# Tail assembly chaperone and a nanobody: working through the interface one replacement at a time

The target is a tail assembly chaperone, a type of protein that helps phages build their tails; the chain used here may be only one domain of it. The binder is a nanobody, numbered straight along the chain rather than by an antibody scheme. Everything below, structures and binding effects alike, was computed, and nothing was measured.

Target sequence: MPTGSMKISALDRLKKAANLSPVKKTVKLSNGDELEFYRTPLTMAERERAQKPAGDDVNAFALQLLVQKAMDENGQRLFQAGQIAELKNEVRDADLQALMLAVISEDSEEDVDVKN

Starting nanobody: QVQLVESGGGSVQAGGSLRLSCAASGSVVFIETVGWFRQAPGKEREGVAALRRVDGKTYYADSVKGRFTVSLDNAKNTVYLQMNSLKPEDTALYYCAAKDVFSTGRFSANGPDYWGQGTQVTVSA

Folding the sequences together gives this model.
Amino acid sequence: MPTGSMKISALDRLKKAANLSPVKKTVKLSNGDELEFYRTPLTMAERERAQKPAGDDVNAFALQLLVQKAMDENGQRLFQAGQIAELKNEVRDADLQALMLAVISEDSEEDVDVKN
Amino acid sequence: QVQLVESGGGSVQAGGSLRLSCAASGSVVFIETVGWFRQAPGKEREGVAALRRVDGKTYYADSVKGRFTVSLDNAKNTVYLQMNSLKPEDTALYYCAAKDVFSTGRFSANGPDYWGQGTQVTVSA
Repeated sequence: MPTGSMKISALDRLKKAANLSPVKKTVKLSNGDELEFYRTPLTMAERERAQKPAGDDVNAFALQLLVQKAMDENGQRLFQAGQIAELKNEVRDADLQALMLAVISEDSEEDVDVKN
Repeated sequence: QVQLVESGGGSVQAGGSLRLSCAASGSVVFIETVGWFRQAPGKEREGVAALRRVDGKTYYADSVKGRFTVSLDNAKNTVYLQMNSLKPEDTALYYCAAKDVFSTGRFSANGPDYWGQGTQVTVSA
């Protein structure tokens, strides 16, 4: 067994950098309450899965990402596909948009550079 | 895609106030960061203020800190820049800009994905 076979591949380096562990997200709702959920960083396969049922509809795509990726602390989905109509019709638009953004957003604070 | 339309520019005397508005339309759900840049004649475009939508965190250039306030009305998809205690040095063409959550890089002079047409602010001594 050659010791040189222990080299780390580029793919292994990408997998290590990905760190696909769940990240806690907190969204402040319009009534002042907070909603907590978990999601993993987005992969290409997940983007494709959410895109397929949405076609060209950007809001449908964002909603699919929310339903497919938002999870509780036990890794169970927070929402089901059958609840999409309720989300669209019975949740304030501002709250739904905050949820959809939070499920996608990566929490990098340093990428804002307002010089002077 | 996203369209940004500024309004509220004009002329004021030093010490005065102006409020700029930027109405966003289109695929706004994916806008991560929105803010304001300005460009004075003969100078490079510079960042003025920015707001992250996910948490409402705001950022300001040192030259405007304490005088300018950026804010967001999510219901109207409109970002504001309240400019108080204006100085002749604040004279510039002010641009609204937005960065998509999928875009990489910084919210800096060449980073944003979407730009408005600009609105002129002129401050007389």

The site has two halves. One is a greasy helical surface on the target, including V58, F61, A62, M100, L101 and I104. The other is the acidic tail that follows, from S105 through E109, D111 and D113 to N116, with V112 as a hydrophobic spot among the charges. In the starting model, the binder's V29 and F30 (CDR1) and V101 and F102 (CDR3) covered the helices. Its K57 (CDR2) and R106 (CDR3) formed salt bridges with the target's E109 and D113.

## 1. V101->L + F107->Y

Both residues are in CDR3. V101 sat against the target's L101, I104 and S105. F107 covered V112 with its ring, while its backbone hydrogen-bonded with D111 and D113.

This variant was predicted to bind far more weakly, so the working design stayed as it was. The model gave no dependable pose, so there are no new contacts to read. Leucine is larger than valine and tyrosine adds a polar hydroxyl; either might have upset a close fit, but the pair can't be separated.

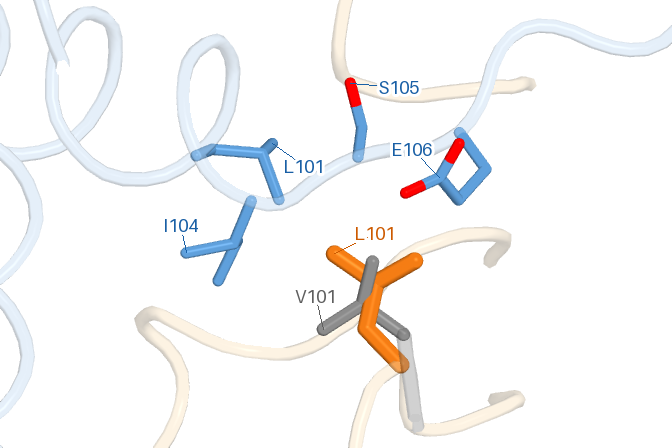
V101->L with the target's L101, I104, S105 and E106; old side chain gray, new one orange, target residues blue. The close-ups each come from a single predicted structure, whose polar contacts are dashed; some don't hold up in repeat predictions, and the text doesn't count them.

## 2. I31->L + Y59->V

I31 (CDR1) only grazed the target's L101. Y59 (CDR2) lay against V112.

The pair was expected to help and became the working design. L31 still just grazed L101, while V59 now touched V112, D113 and V114. Elsewhere, F30 swapped I104 for L65, R106 reached E110, and the backbone hydrogen bonds of F107 were lost. A compact hydrophobic side chain probably suits the valines here, though I31->L came along with it.

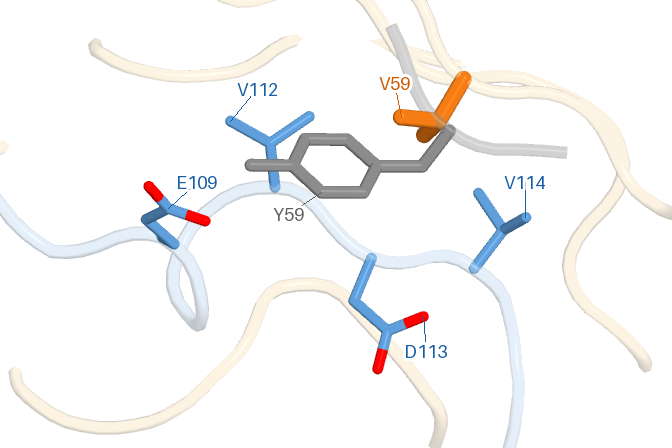
Y59->V with the target's E109, V112, D113 and V114.

## 3. R53->G + F107->M

R53 (CDR2) rested on the target's L101. F107 by this stage made only slight contact with D111 and D113.

Predicted binding was much weaker, and the replacements were dropped. Again the model offered no trustworthy pose. Glycine removes the whole side chain that covered L101, and methionine lacks phenylalanine's aromatic ring, so either loss could matter.

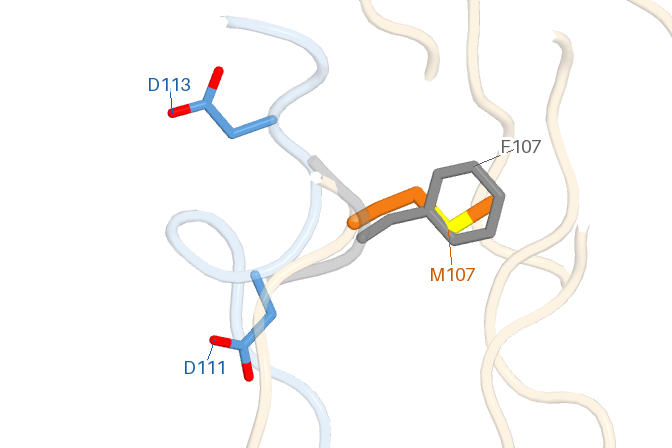
F107->M with the target's D111 and D113.

## 4. E32->D

E32 (CDR1) placed its negative charge near the target's D111, an unfavorable pairing.

The variant came out level with the working design, which was kept. D32 moved onto the target's L101, and K57 gained a salt bridge with D111, while F102 lost its contact with L42. Aspartate is shorter but just as negative, which may be why so little changed overall.

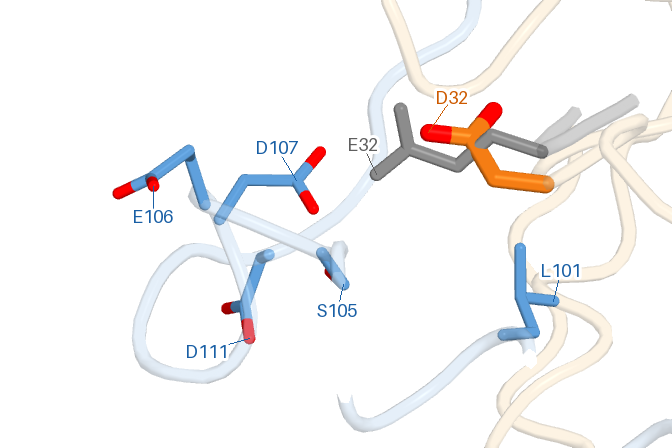
E32->D with the target's L101, S105, E106, D107 and D111.

## 5. V29->S

V29 (CDR1) packed against the target's A62 and M100, on the helical half of the site.

This replacement was expected to hurt badly and was not kept. Serine gives up a hydrophobic contact, but without a reliable pose the contacts can't explain so large a drop.

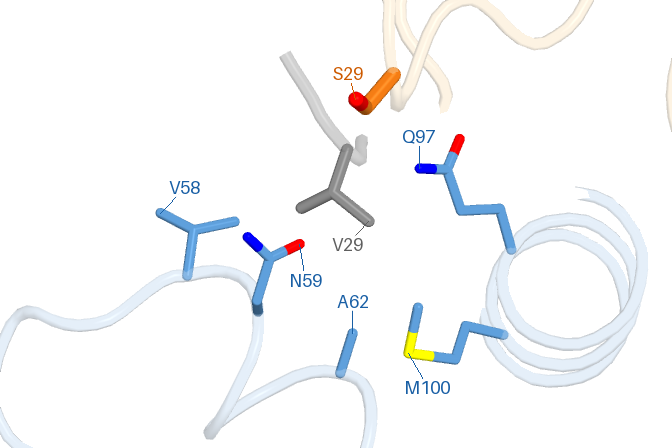
V29->S with the target's V58, N59, A62, Q97 and M100.

## 6. E32->D + T33->I

E32 was still close to the like-charged D111. Its neighbor T33 (CDR1) made only light contact with D111 and V112.

This pair was predicted to bind more tightly and was carried forward. I33 now packed on D111 and V112, D32 lightly touched the target's L101 and S105, and F107 regained a backbone hydrogen bond with D111. Since E32->D alone had been neutral in this same background, the gain likely needed T33->I, whose larger hydrophobic side chain suits V112.

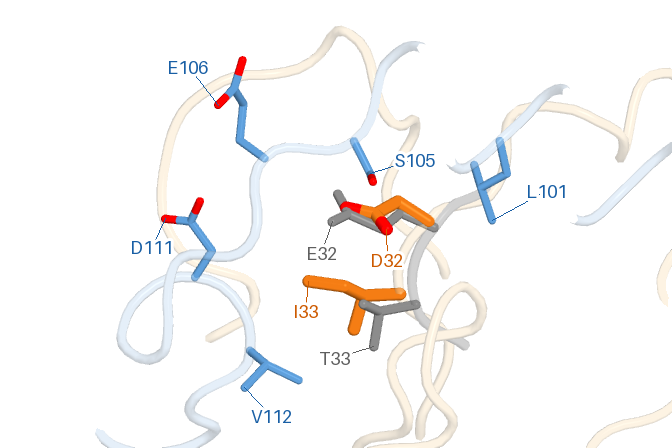
E32->D and T33->I with the target's L101, S105, E106, D111 and V112.

## 7. R52->L

The side chain of R52 (CDR2) hydrogen-bonded to the backbone of the target's S108.

The variant was expected to help, and it became the working design. L52 packed on S108 and E109 instead, and D32 formed a hydrogen bond to S105, although it also came near the like-charged D107. The costs included the salt bridge between K57 and E109. Leucine's hydrophobic packing may make up for the lost polar contact, but the contact changes are mixed and explain the gain only in part.

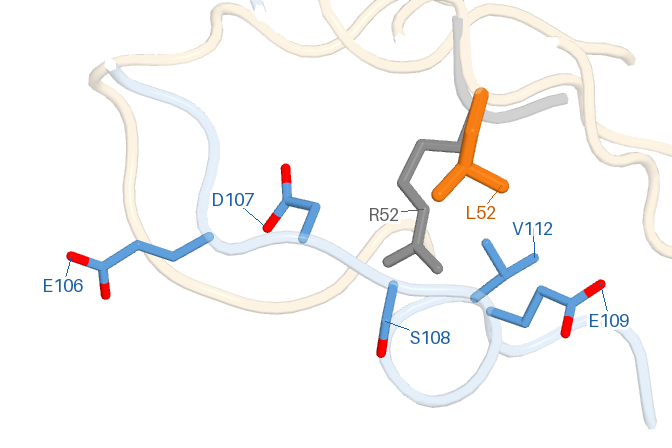
R52->L with the target's E106, D107, S108, E109 and V112.

## 8. N110->G

N110 (CDR3) had no steady contact with the target.

Even so, the model predicted much weaker binding, and the working design stood. G110 touched nothing either, but D32, on another loop, lost its hydrogen bond to S105 and its contact with D107. Glycine is the most flexible residue, so it may have loosened CDR3; that is an indirect effect the contacts can't prove.

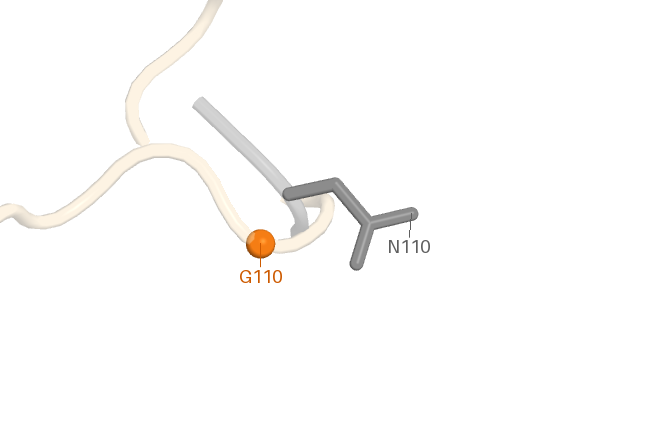
N110->G, with no target residue close enough to be drawn.

## 9. R53->F + R106->Q

R53 rested on the target's L101. R106 packed on D111, and its side chain hydrogen-bonded to the backbone of E110.

Together these were expected to hurt severely, and neither was kept. F53 barely met L101, and Q106 kept D111 but lost the bond to E110. Contacts from S27, F30 and D32 also disappeared. The variant removes two positive charges facing an acidic target, a likely cost, though how much each contributed is unknown.

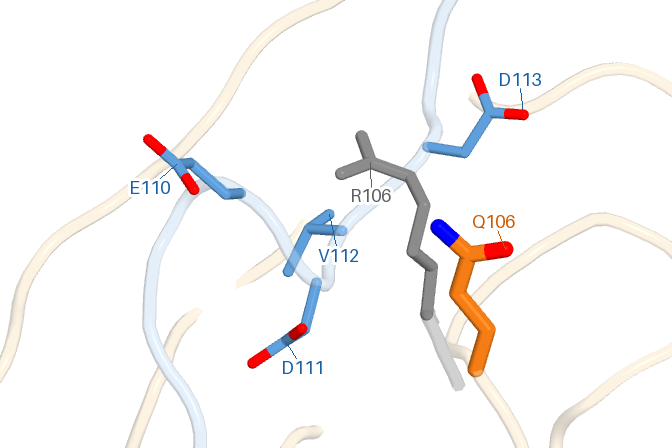
R106->Q with the target's E110, D111, V112 and D113.

## 10. L52->Q + F102->I

L52 packed on the target's S108 and E109. F102 (CDR3) reached L42, R47, F61 and I104.

Binding was predicted to be far weaker, so the working design was unchanged. No dependable pose emerged. Glutamine is polar where leucine was not, and isoleucine is smaller than phenylalanine and not aromatic; the result can't be pinned on either.

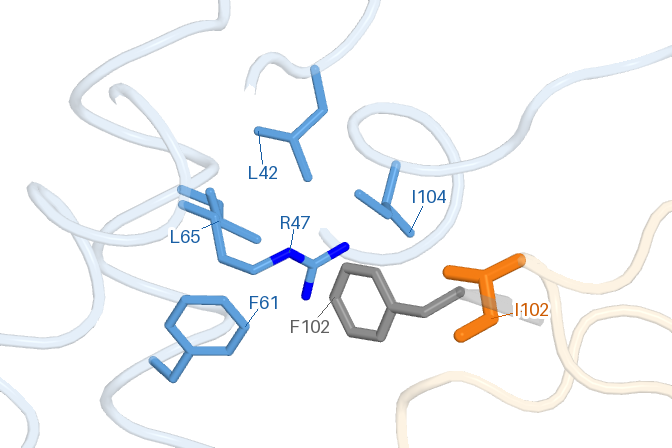
F102->I with the target's L42, R47, F61, L65 and I104.

## 11. V29->S

This is the replacement from variant 5, now in a background carrying D32, I33 and L52. Here V29 touched the target's V58 and A62.

This time it was predicted to bind more tightly and was carried forward. S29 barely touched Q97. F30 moved onto M100, giving up F61 and L65, while D62 (framework) gained a backbone hydrogen bond with K115 and packed on N116. A smaller side chain may have let the surrounding residues resettle, but the opposite result earlier shows that the effect depends on context.

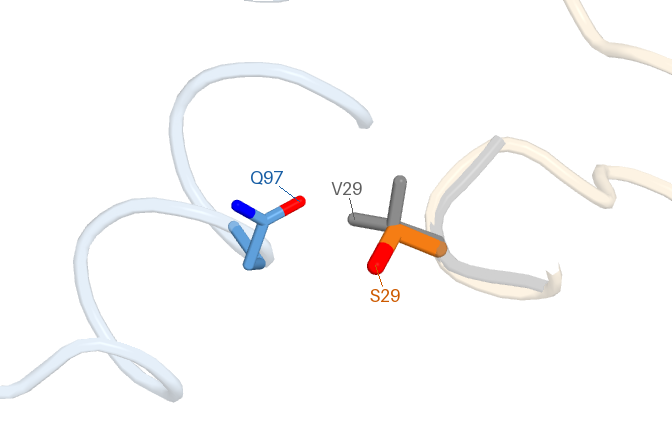
V29->S with the target's Q97, the old binder laid onto the new pose.

## 12. V59->Y + N110->G

V59 packed on the target's E109, V112 and V114. N110 still touched nothing steadily.

The pair was expected to hurt, and the working design was retained. Y59 kept E109 and V112 but lost V114. L52 gained D107 and A61 gained a backbone hydrogen bond with V114, while D62 lost its own with K115. The bulkier, more polar tyrosine may fit less well beside V114, but N110->G had been harmful alone in an earlier background, so the blame is shared at best.

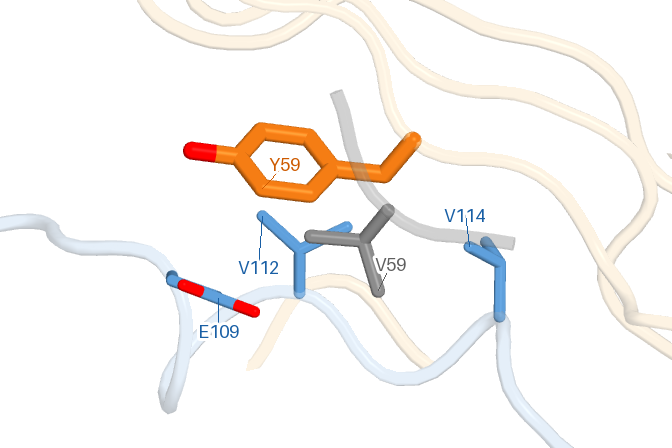
V59->Y with the target's E109, V112 and V114.

## 13. A109->P

A109 (CDR3) made no steady contact with the target.

The prediction was essentially unchanged, and the replacement was not adopted. P109 only brushed D113, which fits a position that contributes little directly.

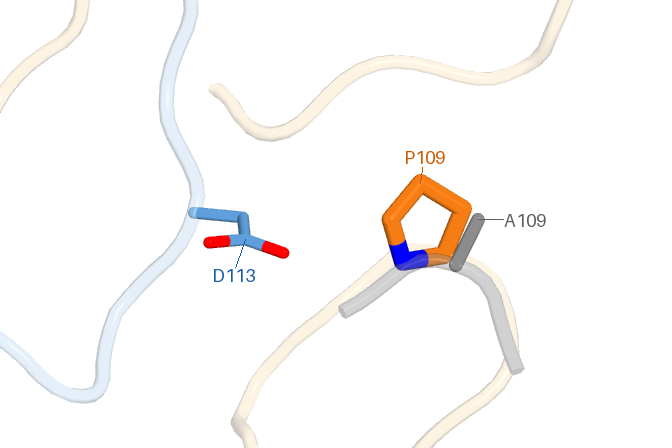
A109->P with the target's D113.

## 14. S29->I

S29 barely touched the target's Q97.

Restoring a hydrophobic residue here was predicted to weaken binding greatly, so S29 stayed. I29 did pack on Q97 and M100, and R53 gained a hydrogen bond to Q97. However, F30 left M100, F102 lost V58, and D62 lost its backbone bond with K115. Isoleucine's bulk may have pushed neighboring contacts out of place.

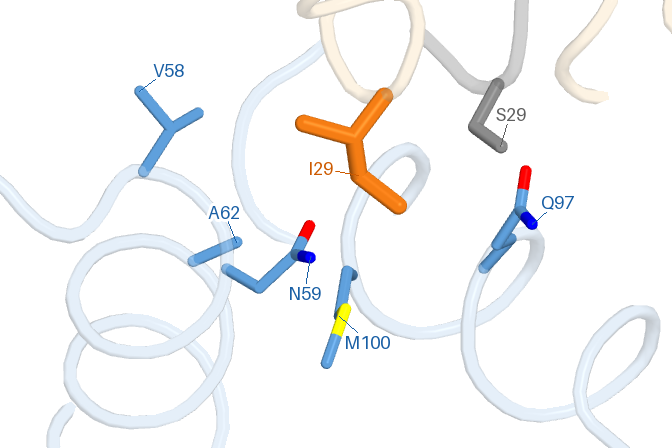
S29->I with the target's V58, N59, A62, Q97 and M100.

## 15. L31->W

L31 only grazed the target's L101.

The variant was predicted to bind more weakly and was set aside. W31 still only grazed L101. V28 picked up N59, but V59 lost V114 and D62 lost both K115 and N116. The large ring system apparently added bulk without adding contact.

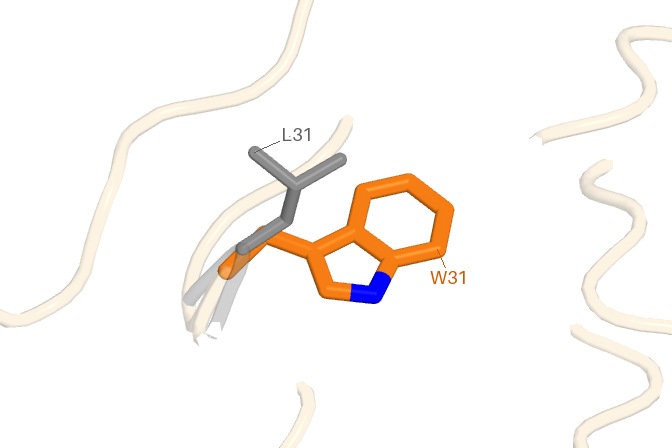
L31->W, with no target residue close enough to be drawn.

## Where the design ended up

The best design was the one from variant 11, carrying V29->S, I31->L, E32->D, T33->I, R52->L and Y59->V. It is predicted to bind far more tightly than the starting nanobody.

Final nanobody: QVQLVESGGGSVQAGGSLRLSCAASGSVSFLDIVGWFRQAPGKEREGVAALLRVDGKTVYADSVKGRFTVSLDNAKNTVYLQMNSLKPEDTALYYCAAKDVFSTGRFSANGPDYWGQGTQVTVSA

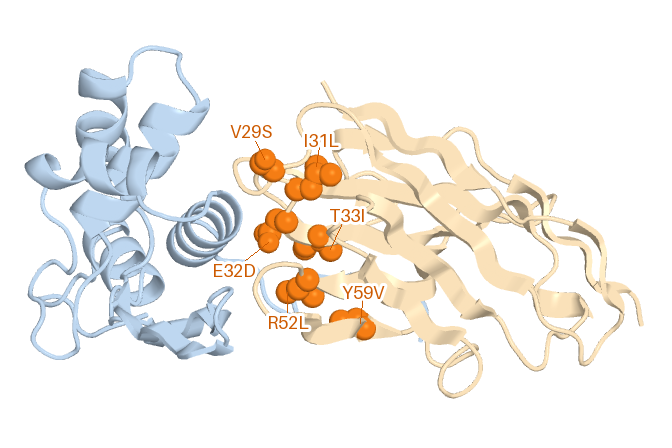
The whole final complex, target pale blue and binder pale orange, with the side chains that differ from the start as orange spheres.

## What this target wants from a binder

The predictions favor hydrophobic side chains on the helical half. F30, V101 and F102 cover V58, A62, M100, L101 and I104 there. F30 was never varied, and V101 and F102 were changed only in pairs that failed, so keeping them is prudent rather than proven.

Along the acidic tail, the predictions favor mid-sized hydrophobic residues near V112 and V114: I33, L52 and V59. Leucine at 52 has the clearest support, having been tested alone. Positive charge matters around them, with K57, K99 and R106 facing the target's acids, and R53 covering L101. Both variants that replaced R53 did much worse, though always with a second change. F107 adds an aromatic ring on V112 and backbone hydrogen bonds to D111 and D113.

Position 29 favors small serine over isoleucine in the final background, yet serine failed in an earlier one. At 32, aspartate is acceptable and can hydrogen-bond to S105, despite sitting near D107.

What to avoid is bulk at 29 or 31, and glycine at 110, which looked harmful even though N110 touches nothing. Position 109 appears tolerant. More broadly, a new contact is no guarantee of a gain if neighboring contacts are lost to make it.